The binder covers a mostly loop-built surface of an inhibitor I9 domain-containing protein from Marasmiineae: a hydrophobic patch, a polar loop leading into a helix, and an acidic edge.

Target sequence: MASKYIVMFKDNVSEDQIKEYAAQVNSGGGEVTQIYGLIPGFAAKITDDQLQQFQSLQGDIVASIEPDQIVTTQ

Starting antibody Fv: VH: QVQLVQSGAEVKKPGASVKVSCKASGYTFTDYSMNWVRQAPRQGLEWMGMINPNSGYTRYAQKFKDRVTMTRDTSTSTVYMELSSLRSEDTAVYYCARNSDDSVAIAFAYWGQGTLVTVSS VL: DIVMTQTPLSLSVTPGQPASISCRSSESVFEIDGRILLYWYLHKPGQPPQLLIYLASNRASGVPDRFSGSGSGTDFTLKISRVEAEDVGVYYCMQRDDDQVTFGGGTKVEIK

Predicted starting complex, target first:
């Protein structure tokens, strides 16, 4: 089961690298919903295995990975 | 600590090009993107584009995309902004501005001193 | 293209009194996981711009607590609880989305 996350990369990570990770998410059972252009990251539904992969990259090329918590209005 | 030192003022004629430099020190040059922002007399601030100095990747504001080129030289820790086909409206102070240390804040936290470019016929 | 409209265009304030600056965008400002990509800068005469507020409401390092930012969607406010002489300059809001960066037109703050 995939859950929504926002993956932010470090500022020095290239757009090509980000697109490569996005493609891996799509091929590995996740779904990238938006690749940010000016901002180094993407929003995606990712599997638990994909989440662990990105968490292992925190401090390396991943700056943050957070649940995509959409605040709904009453 | 973080310092951005820009090249000196320039006077140009319409139709010419200008290349402004921004030399960085006090941090790992390739770790942070650099932006260019200008201010024409009695005008507000205007973003021109950015460069990722690690990869050389650039993104330009739509207004400038046909006339601006941003490059870098990692051996001298310097970014460059070149604006071509200059017009009188391009008279402005041009700033380089580095992204914040916090990759999720993505603010322009460090600014160069500015470079006055005057375009006059 | 998103347009950022600031009011007032200028503000003359007695030292020690509050000031309030409004920034309104033509579209909702971009958010990433609840983080609103809205910023405030101060451009003092003879100096480069300096960051005051990031992500709508966070003070940058070294910014006094008399500065506060608030707002969401299209309406944002910068407040200065007690204006001091060193606060003179032009204040700009800025938004960024996944493609472009846009500044407001500026609000000049003067001491009277």
């Amino acid at each position: 089961m995939a859950s929504k996350y926002i993956v932010m990369f470090k500022d020095n990570v290239s757009e090509d690298q980000i697109k490569e990770y996005a493609a891996q998410v799509n091929s590995g059972g996740g779904e990238v919903t938006q690749i940010y252009g000016l901002i180094p990251g993407f929003a995606a539904k990712i599997t638990d295995d994909q989440l662990q992969q990105f968490q292992s990259l925190q401090g390396d090329i991943v700056a943050s990975i957070e649940p995509d918590q959409i605040v709904t209005t009453q | 600590q973080v310092q951005l030192v820009q090249s000196g003022a320039e006077v140009k004629k319409p139709g010419a090009s200008v290349k402004v430099s921004c030399k960085a020190s006090g941090y790992t040059f390739t770790d942070y993107s650099m932006n260019w922002v200008r201010q024409a007399p009695r005008q507000g601030l205007e973003w021109m584009g950015m460069i990722n100095p690690n990869s050389g990747y650039t993104r330009y504001a739509q207004k400038f995309k046909d006339r601006v080129t941003m490059t870098r030289d990692t051996s001298t820790s310097t970014v460059y902004m070149e604006l071509s086909s200059l017009r009188s409206e391009d008279t402005a102070v041009y700033y380089c501005a580095r992204n914040s240390d916090d990759s999720v804040a993505i603010a322009f936290a460090y600014w160069g001193q500015g470079t006055l470019v005057t375009v006059s016929s | 293209d998103i347009v950022m409209t600031q009011t007032p265009l200028s503000l003359s304030v007695t030292p020690g009194q509050p000031a309030s600056i409004s920034c309104r965008s033509s579209e909702s400002v971009f958010e990433i996981d609840g983080r609103i990509l809205l910023y405030w800068y101060l451009h003092k005469p003879g100096q480069p711009p300096q960051l005051l507020i990031y992500l709508a409401s966070n003070r940058a390092s070294g910014v006094p607590d008399r500065f506060s930012g608030s707002g969401s969607g299209t309406d944002f406010t910068l407040k200065i609880s007690r204006v001091e002489a060193e606060d003179v300059g032009v204040y700009y809001c800025m938004q960024r989305d996944d493609d472009q960066v846009t500044f407001g037109g500026g609000t000049k703050v003067e001491i009277k």

All structures and binding outcomes here come from computation, with no experiment behind them. Numbering is sequential along each chain.

## Heavy-chain 31

What does heavy-chain Asp31→Glu do in CDR-H1? Computed binding holds level, and the start remains our baseline. The longer acid gives up a hydrogen bond to target Asn12, suggesting that this bond is dispensable.

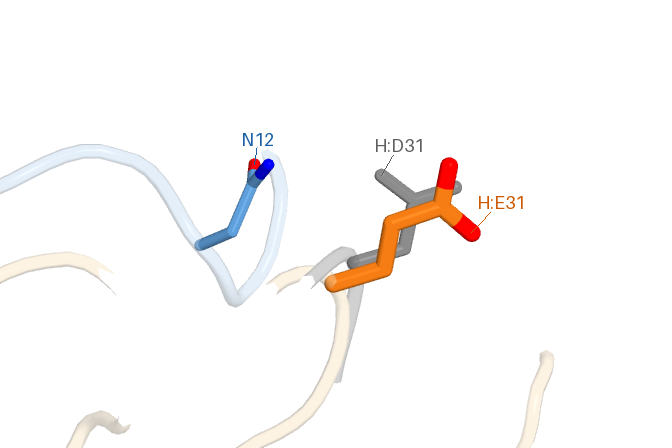
Heavy-chain Asp31→Glu beside target Asn12, with the old side chain gray, the new orange and the target blue. Dashes in these pictures mark polar contacts in a single prediction; only those that persist from model to model count as bonds in the text.

## Light-chain 33

And light-chain Asp33→Asn, in CDR-L1? Computed binding goes up, making this the baseline. Aspartate sits near the target's like-charged Asp68. Asparagine keeps the contact with target Ile6 and hydrogen-bonds to Glu66 and the backbone of Pro67 and Gln69. A neutral donor probably suits this acidic edge better.

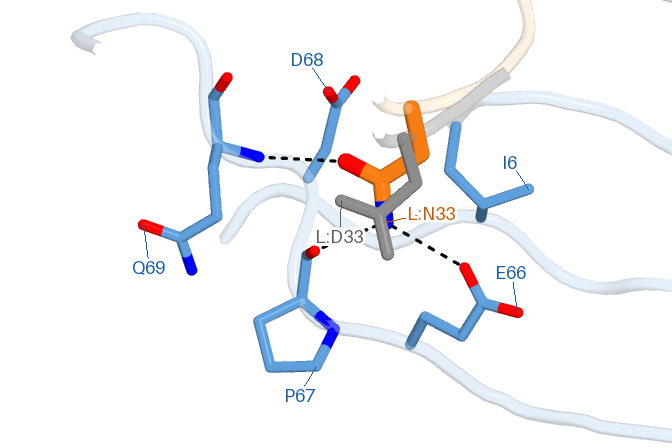
Light-chain Asp33→Asn among target Ile6, Glu66, Pro67, Asp68 and Gln69.

## Heavy-chain 33

How does heavy-chain Ser33→Glu fare in CDR-H1? It scores below the baseline and is dropped. The backbone hydrogen bond to target Asp11 survives, but serine's side-chain bond goes. A small hydroxyl seems a better partner for that carboxylate than another acid.

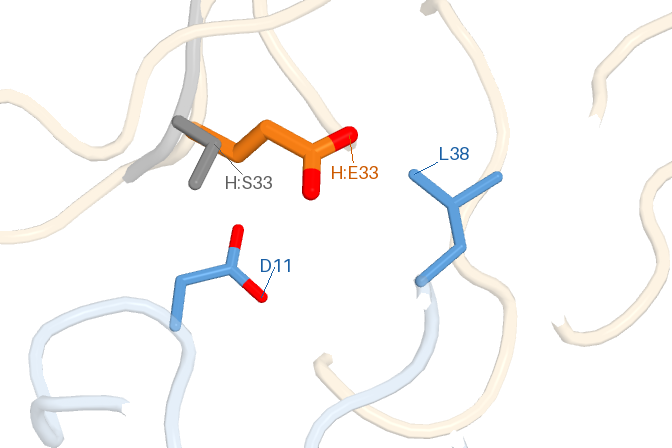
Heavy-chain Ser33→Glu with target Asp11 and Leu38.

## Heavy-chain 57

What follows from heavy-chain Tyr57→Asp in CDR-H2? The predicted effect is positive, and we keep it. Tyrosine hydrogen-bonds to target Glu15; aspartate bonds to its backbone instead, while heavy-chain Ser55 gains contact with target Ser14. Exposed backbone amides at a helix's start welcome carboxylates, which may outweigh the repulsion between the acids.

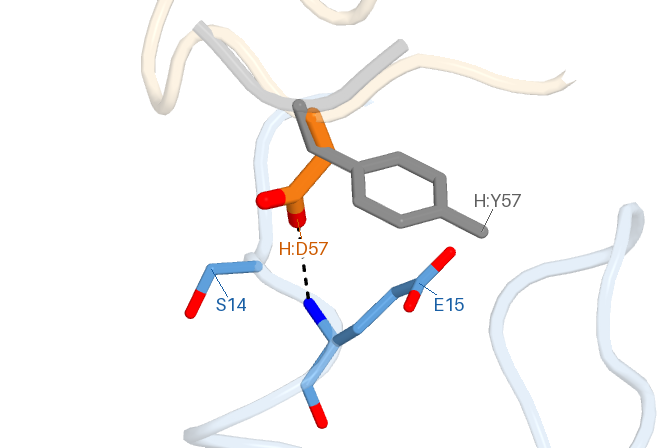
Heavy-chain Tyr57→Asp beside target Ser14 and Glu15.

## Charges in CDR-L1 and CDR-L3

What if we combine light-chain Phe30→Glu, Arg35→Ala and Asp97→Arg? Computed binding goes down sharply, so the baseline stands. Phe30's packing against target Tyr36 and Ile39 disappears, as does Arg35's salt bridge to target Glu66. Asp97 has little contact to lose, making the first two edits likelier causes, though neither is isolated.

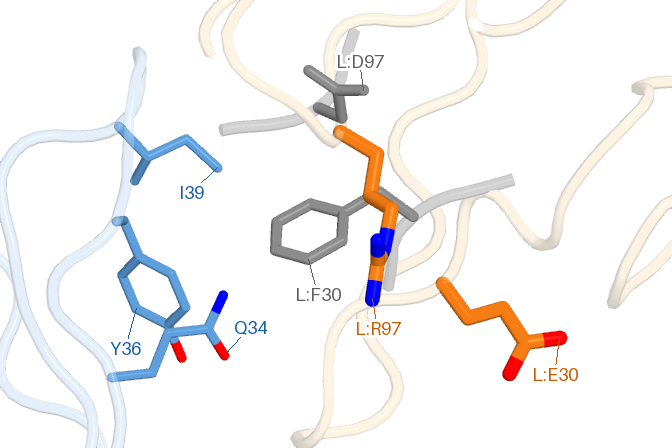
Light-chain Phe30→Glu and Asp97→Arg with target Gln34, Tyr36 and Ile39.

## Light-chain 37

Does light-chain Leu37→Ile matter in CDR-L1? The variant scores about level and is not kept. Both isomers rest against target Ile39, apparently serving equally well.

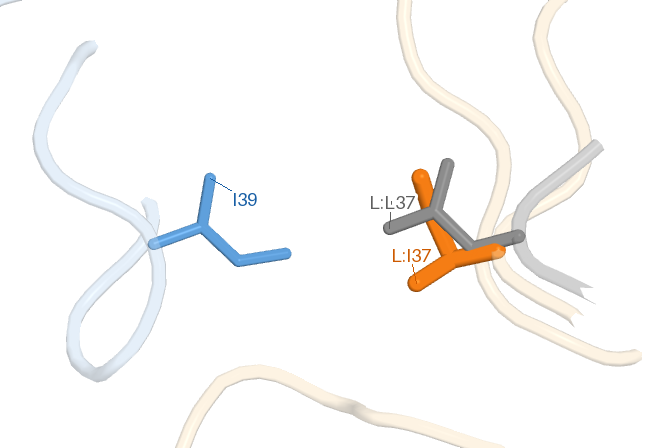
Light-chain Leu37→Ile beside target Ile39.

## Across three loops

Where do heavy-chain Asp31→Asn and Asp57→Tyr take us, together with light-chain Asn33→Leu? The variant scores far below the baseline. Heavy-chain 31 still bonds to target Asn12, but tyrosine forfeits the bond to target Glu15's backbone, and leucine cannot hydrogen-bond to the acidic edge. Those losses plausibly share the blame.

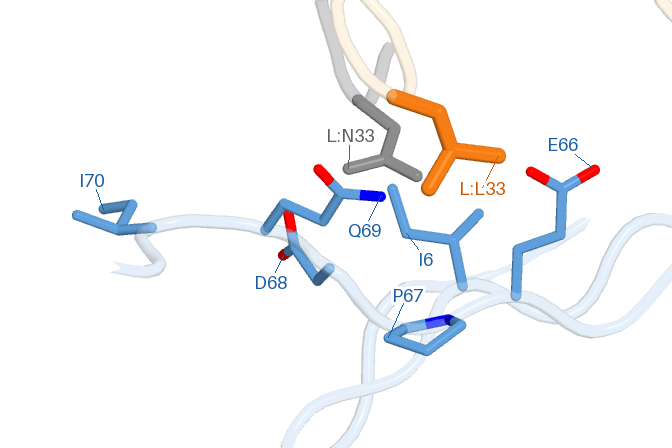
Light-chain Asn33→Leu with target Ile6 and Glu66 through Ile70.

## Charges in CDR-H1 and CDR-H2

What about heavy-chain Asp31→Gly, Asp57→Leu and Arg59→Glu? Together they are expected to hurt greatly. Glycine and leucine lose hydrogen bonds to target Asn12 and Glu15, respectively. Position 59 trades a salt bridge with Glu15 for a like-charge approach, probably compounding the damage.

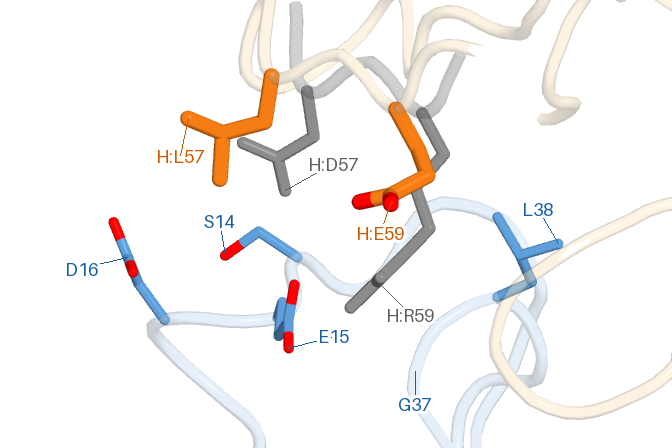
Heavy-chain Arg59→Glu and Asp57→Leu near target Glu15, Gly37 and Leu38.

## Larger side chains

How do heavy-chain Ser55→Gln (CDR-H2) and Asn99→Tyr (CDR-H3) combine with light-chain Arg96→Phe (CDR-L3)? The predicted effect is strongly negative. Glutamine gains a hydrogen bond to target Ser14, and phenylalanine meets target Leu38. However, tyrosine loses the bond to target Asp11, and heavy-chain Asn52 releases target Val13's backbone. Added bulk may disturb this polar network.

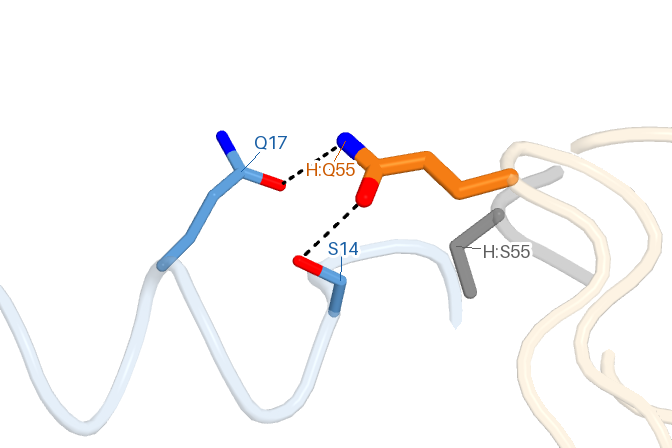
Heavy-chain Ser55→Gln beside target Ser14 and Gln17.

## Two acids and a glycine

What happens with heavy-chain Asn54→Asp (CDR-H2) and Ser103→Gly (CDR-H3), plus light-chain Asn33→Asp? Computed binding goes down steeply. Position 54 loses its bond to target Asn12's backbone, and glycine sheds glancing contacts. Light-chain 33 exchanges its hydrogen bonds for a negative charge beside target Glu66. Replacing donors with acids is the likely trouble.

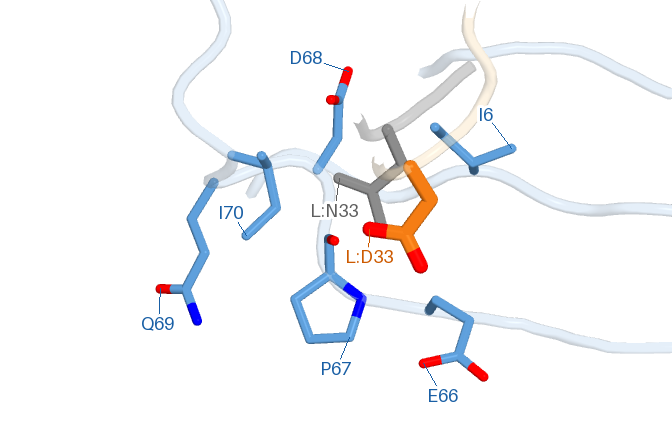
Light-chain Asn33→Asp with target Ile6 and Glu66 through Ile70.

## Light-chain 99

Will light-chain Asp99→Glu register in CDR-L3? The predicted effect is neutral, leaving the baseline unchanged. Either acid merely grazes target Leu38.

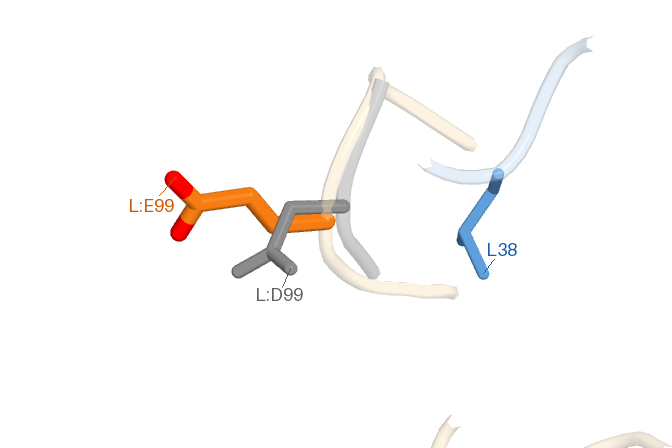
Light-chain Asp99→Glu near target Leu38.

## CDR-H3 and the light chain

What comes of heavy-chain Ile106→Leu with light-chain Leu37→Tyr and Gln100→Ser? This variant scores above the baseline and replaces it. Leu106 retains target Ile39 and also reaches Pro40, Tyr37 stays against Ile39, and position 100 remains peripheral. Heavy-chain Ser103 also gains contact with target Lys10 and a bond to Asp11's backbone. A closer fit may explain the gain, but no single edit can claim it.

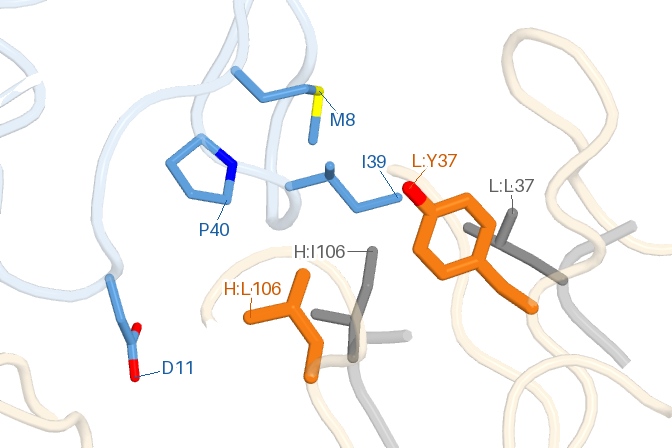
Heavy-chain Ile106→Leu and light-chain Leu37→Tyr with target Met8, Asp11, Ile39 and Pro40.

## Hydrophobic residues in CDR-L3

Do light-chain Asp97→Leu, Asp98→Ile and Val101→Ile shift the prediction? Computed binding stays about the same, and none is adopted. Position 97 stays marginal, while 101 gains packing against target Leu38. Position 98 loses its side-chain bond to target Gly37 but keeps its backbone bond to Leu38, perhaps explaining the tolerance.

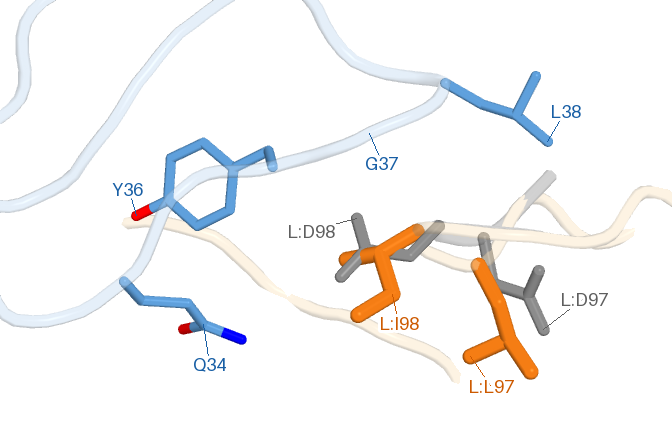
Light-chain Asp98→Ile and Asp97→Leu near target Gln34, Tyr36, Gly37 and Leu38.

## Heavy-chain 57 revisited

What does heavy-chain Asp57→Tyr do alone on this baseline? It is expected to hurt, so aspartate stays. The ring touches target Ser14, Glu15 and Asp16 and hydrogen-bonds to Glu15, but the bond to that residue's backbone goes, as does heavy-chain Asn52's bond to target Val13. Broader contact apparently cannot compensate.

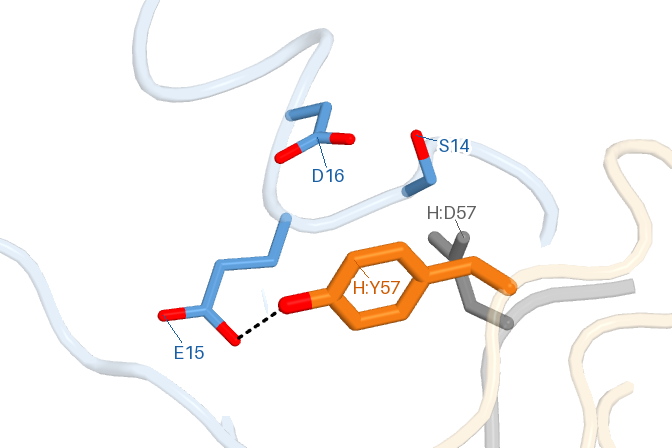
Heavy-chain Asp57→Tyr beside target Ser14, Glu15 and Asp16.

## Size and polarity

How would you rank heavy-chain Ser55→Leu and Val104→Thr (CDR-H3) with light-chain Val101→Tyr? The combination scores below the baseline. Tyrosine gains contact with target Leu38, and position 104 stays marginal. Leucine loosens the contact with target Ser14, while heavy-chain Asn52 and Asp57 lose bonds to the target backbone, suggesting a disturbed CDR-H2.

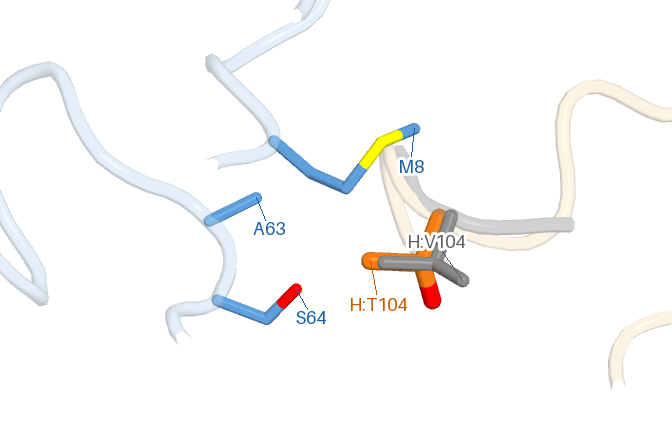
Heavy-chain Val104→Thr near target Met8, Ala63 and Ser64.

## Both positions 33, with CDR-H3

And heavy-chain Ser33→Asn and Leu106→Ile, alongside light-chain Asn33→Leu? The predicted effect is negative. Heavy-chain 33 preserves its bonds to target Asp11, but isoleucine no longer reaches target Pro40, and light-chain 33 again loses its hydrogen bonds. Either loss could contribute.

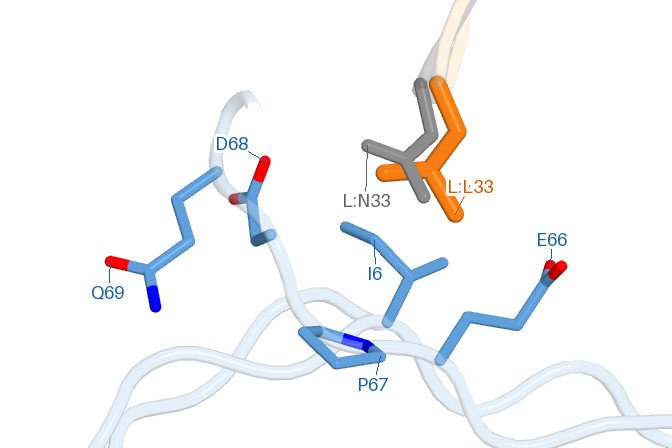
Light-chain Asn33→Leu among target Ile6 and Glu66 through Gln69.

## Related side chains in CDR-L3

What of light-chain Arg96→Lys, Asp98→Glu and Val101→Ala? The variant scores level with the baseline, which stays. Lysine adds target Leu38 to the Ile39 contact, and position 101 still only brushes Leu38. Glutamate bonds to target Gln34 instead of Gly37 and preserves the backbone pairing with Leu38, seemingly an even trade.

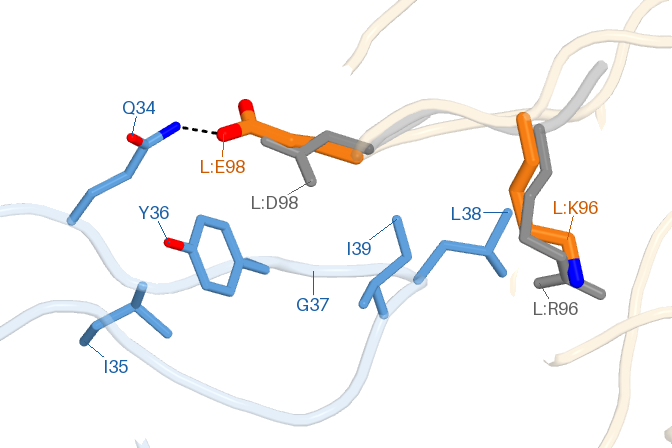
Light-chain Asp98→Glu and Arg96→Lys with target Gln34 through Ile39.

## What the predictions favor

The best design carries heavy-chain Tyr57→Asp and Ile106→Leu with light-chain Asp33→Asn, Leu37→Tyr and Gln100→Ser. Its computed binding is far above that of the start.

Final sequence: VH: QVQLVQSGAEVKKPGASVKVSCKASGYTFTDYSMNWVRQAPRQGLEWMGMINPNSGDTRYAQKFKDRVTMTRDTSTSTVYMELSSLRSEDTAVYYCARNSDDSVALAFAYWGQGTLVTVSS VL: DIVMTQTPLSLSVTPGQPASISCRSSESVFEINGRIYLYWYLHKPGQPPQLLIYLASNRASGVPDRFSGSGSGTDFTLKISRVEAEDVGVYYCMQRDDDSVTFGGGTKVEIK

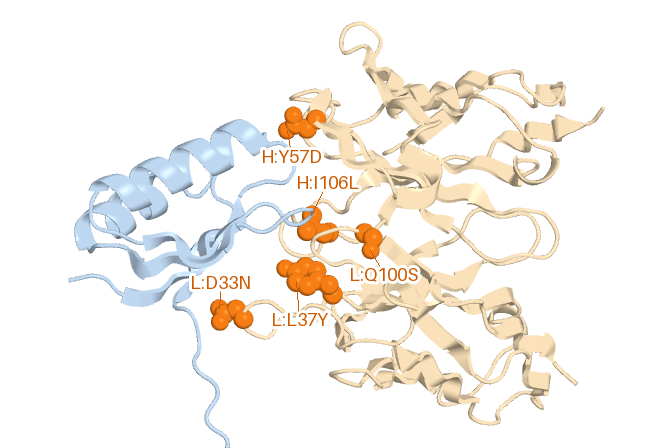
The final complex, with the target pale blue, the binder pale orange and side chains that differ from the start as orange spheres.

Along target Asp11 to Glu15, the predictions favor compact hydrogen-bonding residues: heavy-chain Ser33, Asn52, Asn54, Asp57 and Asn99, with Arg59 supplying a positive partner for Glu15. At the acidic edge, they favor a neutral donor, light-chain Asn33, alongside Arg35. The hydrophobic patch of target Tyr36, Leu38, Ile39 and Pro40 takes nonpolar or aromatic cover from heavy-chain Trp47, Met50 and Leu106 and light-chain Phe30, Ile32 and Tyr37. CDR-L3 tolerates varied side chains at position 98, where the backbone bond to target Leu38 persists.

Single edits argue against glutamate at heavy-chain 33, aspartate at light-chain 33 and tyrosine at heavy-chain 57. Combined edits warn, less specifically, against acids at heavy-chain 54 and 59 or light-chain 30, leucine at light-chain 33, and bulk at heavy-chain 55 and 99. Overall, the predictions favor covering the hydrophobic patch while preserving the hydrogen bonds to the target backbone around it.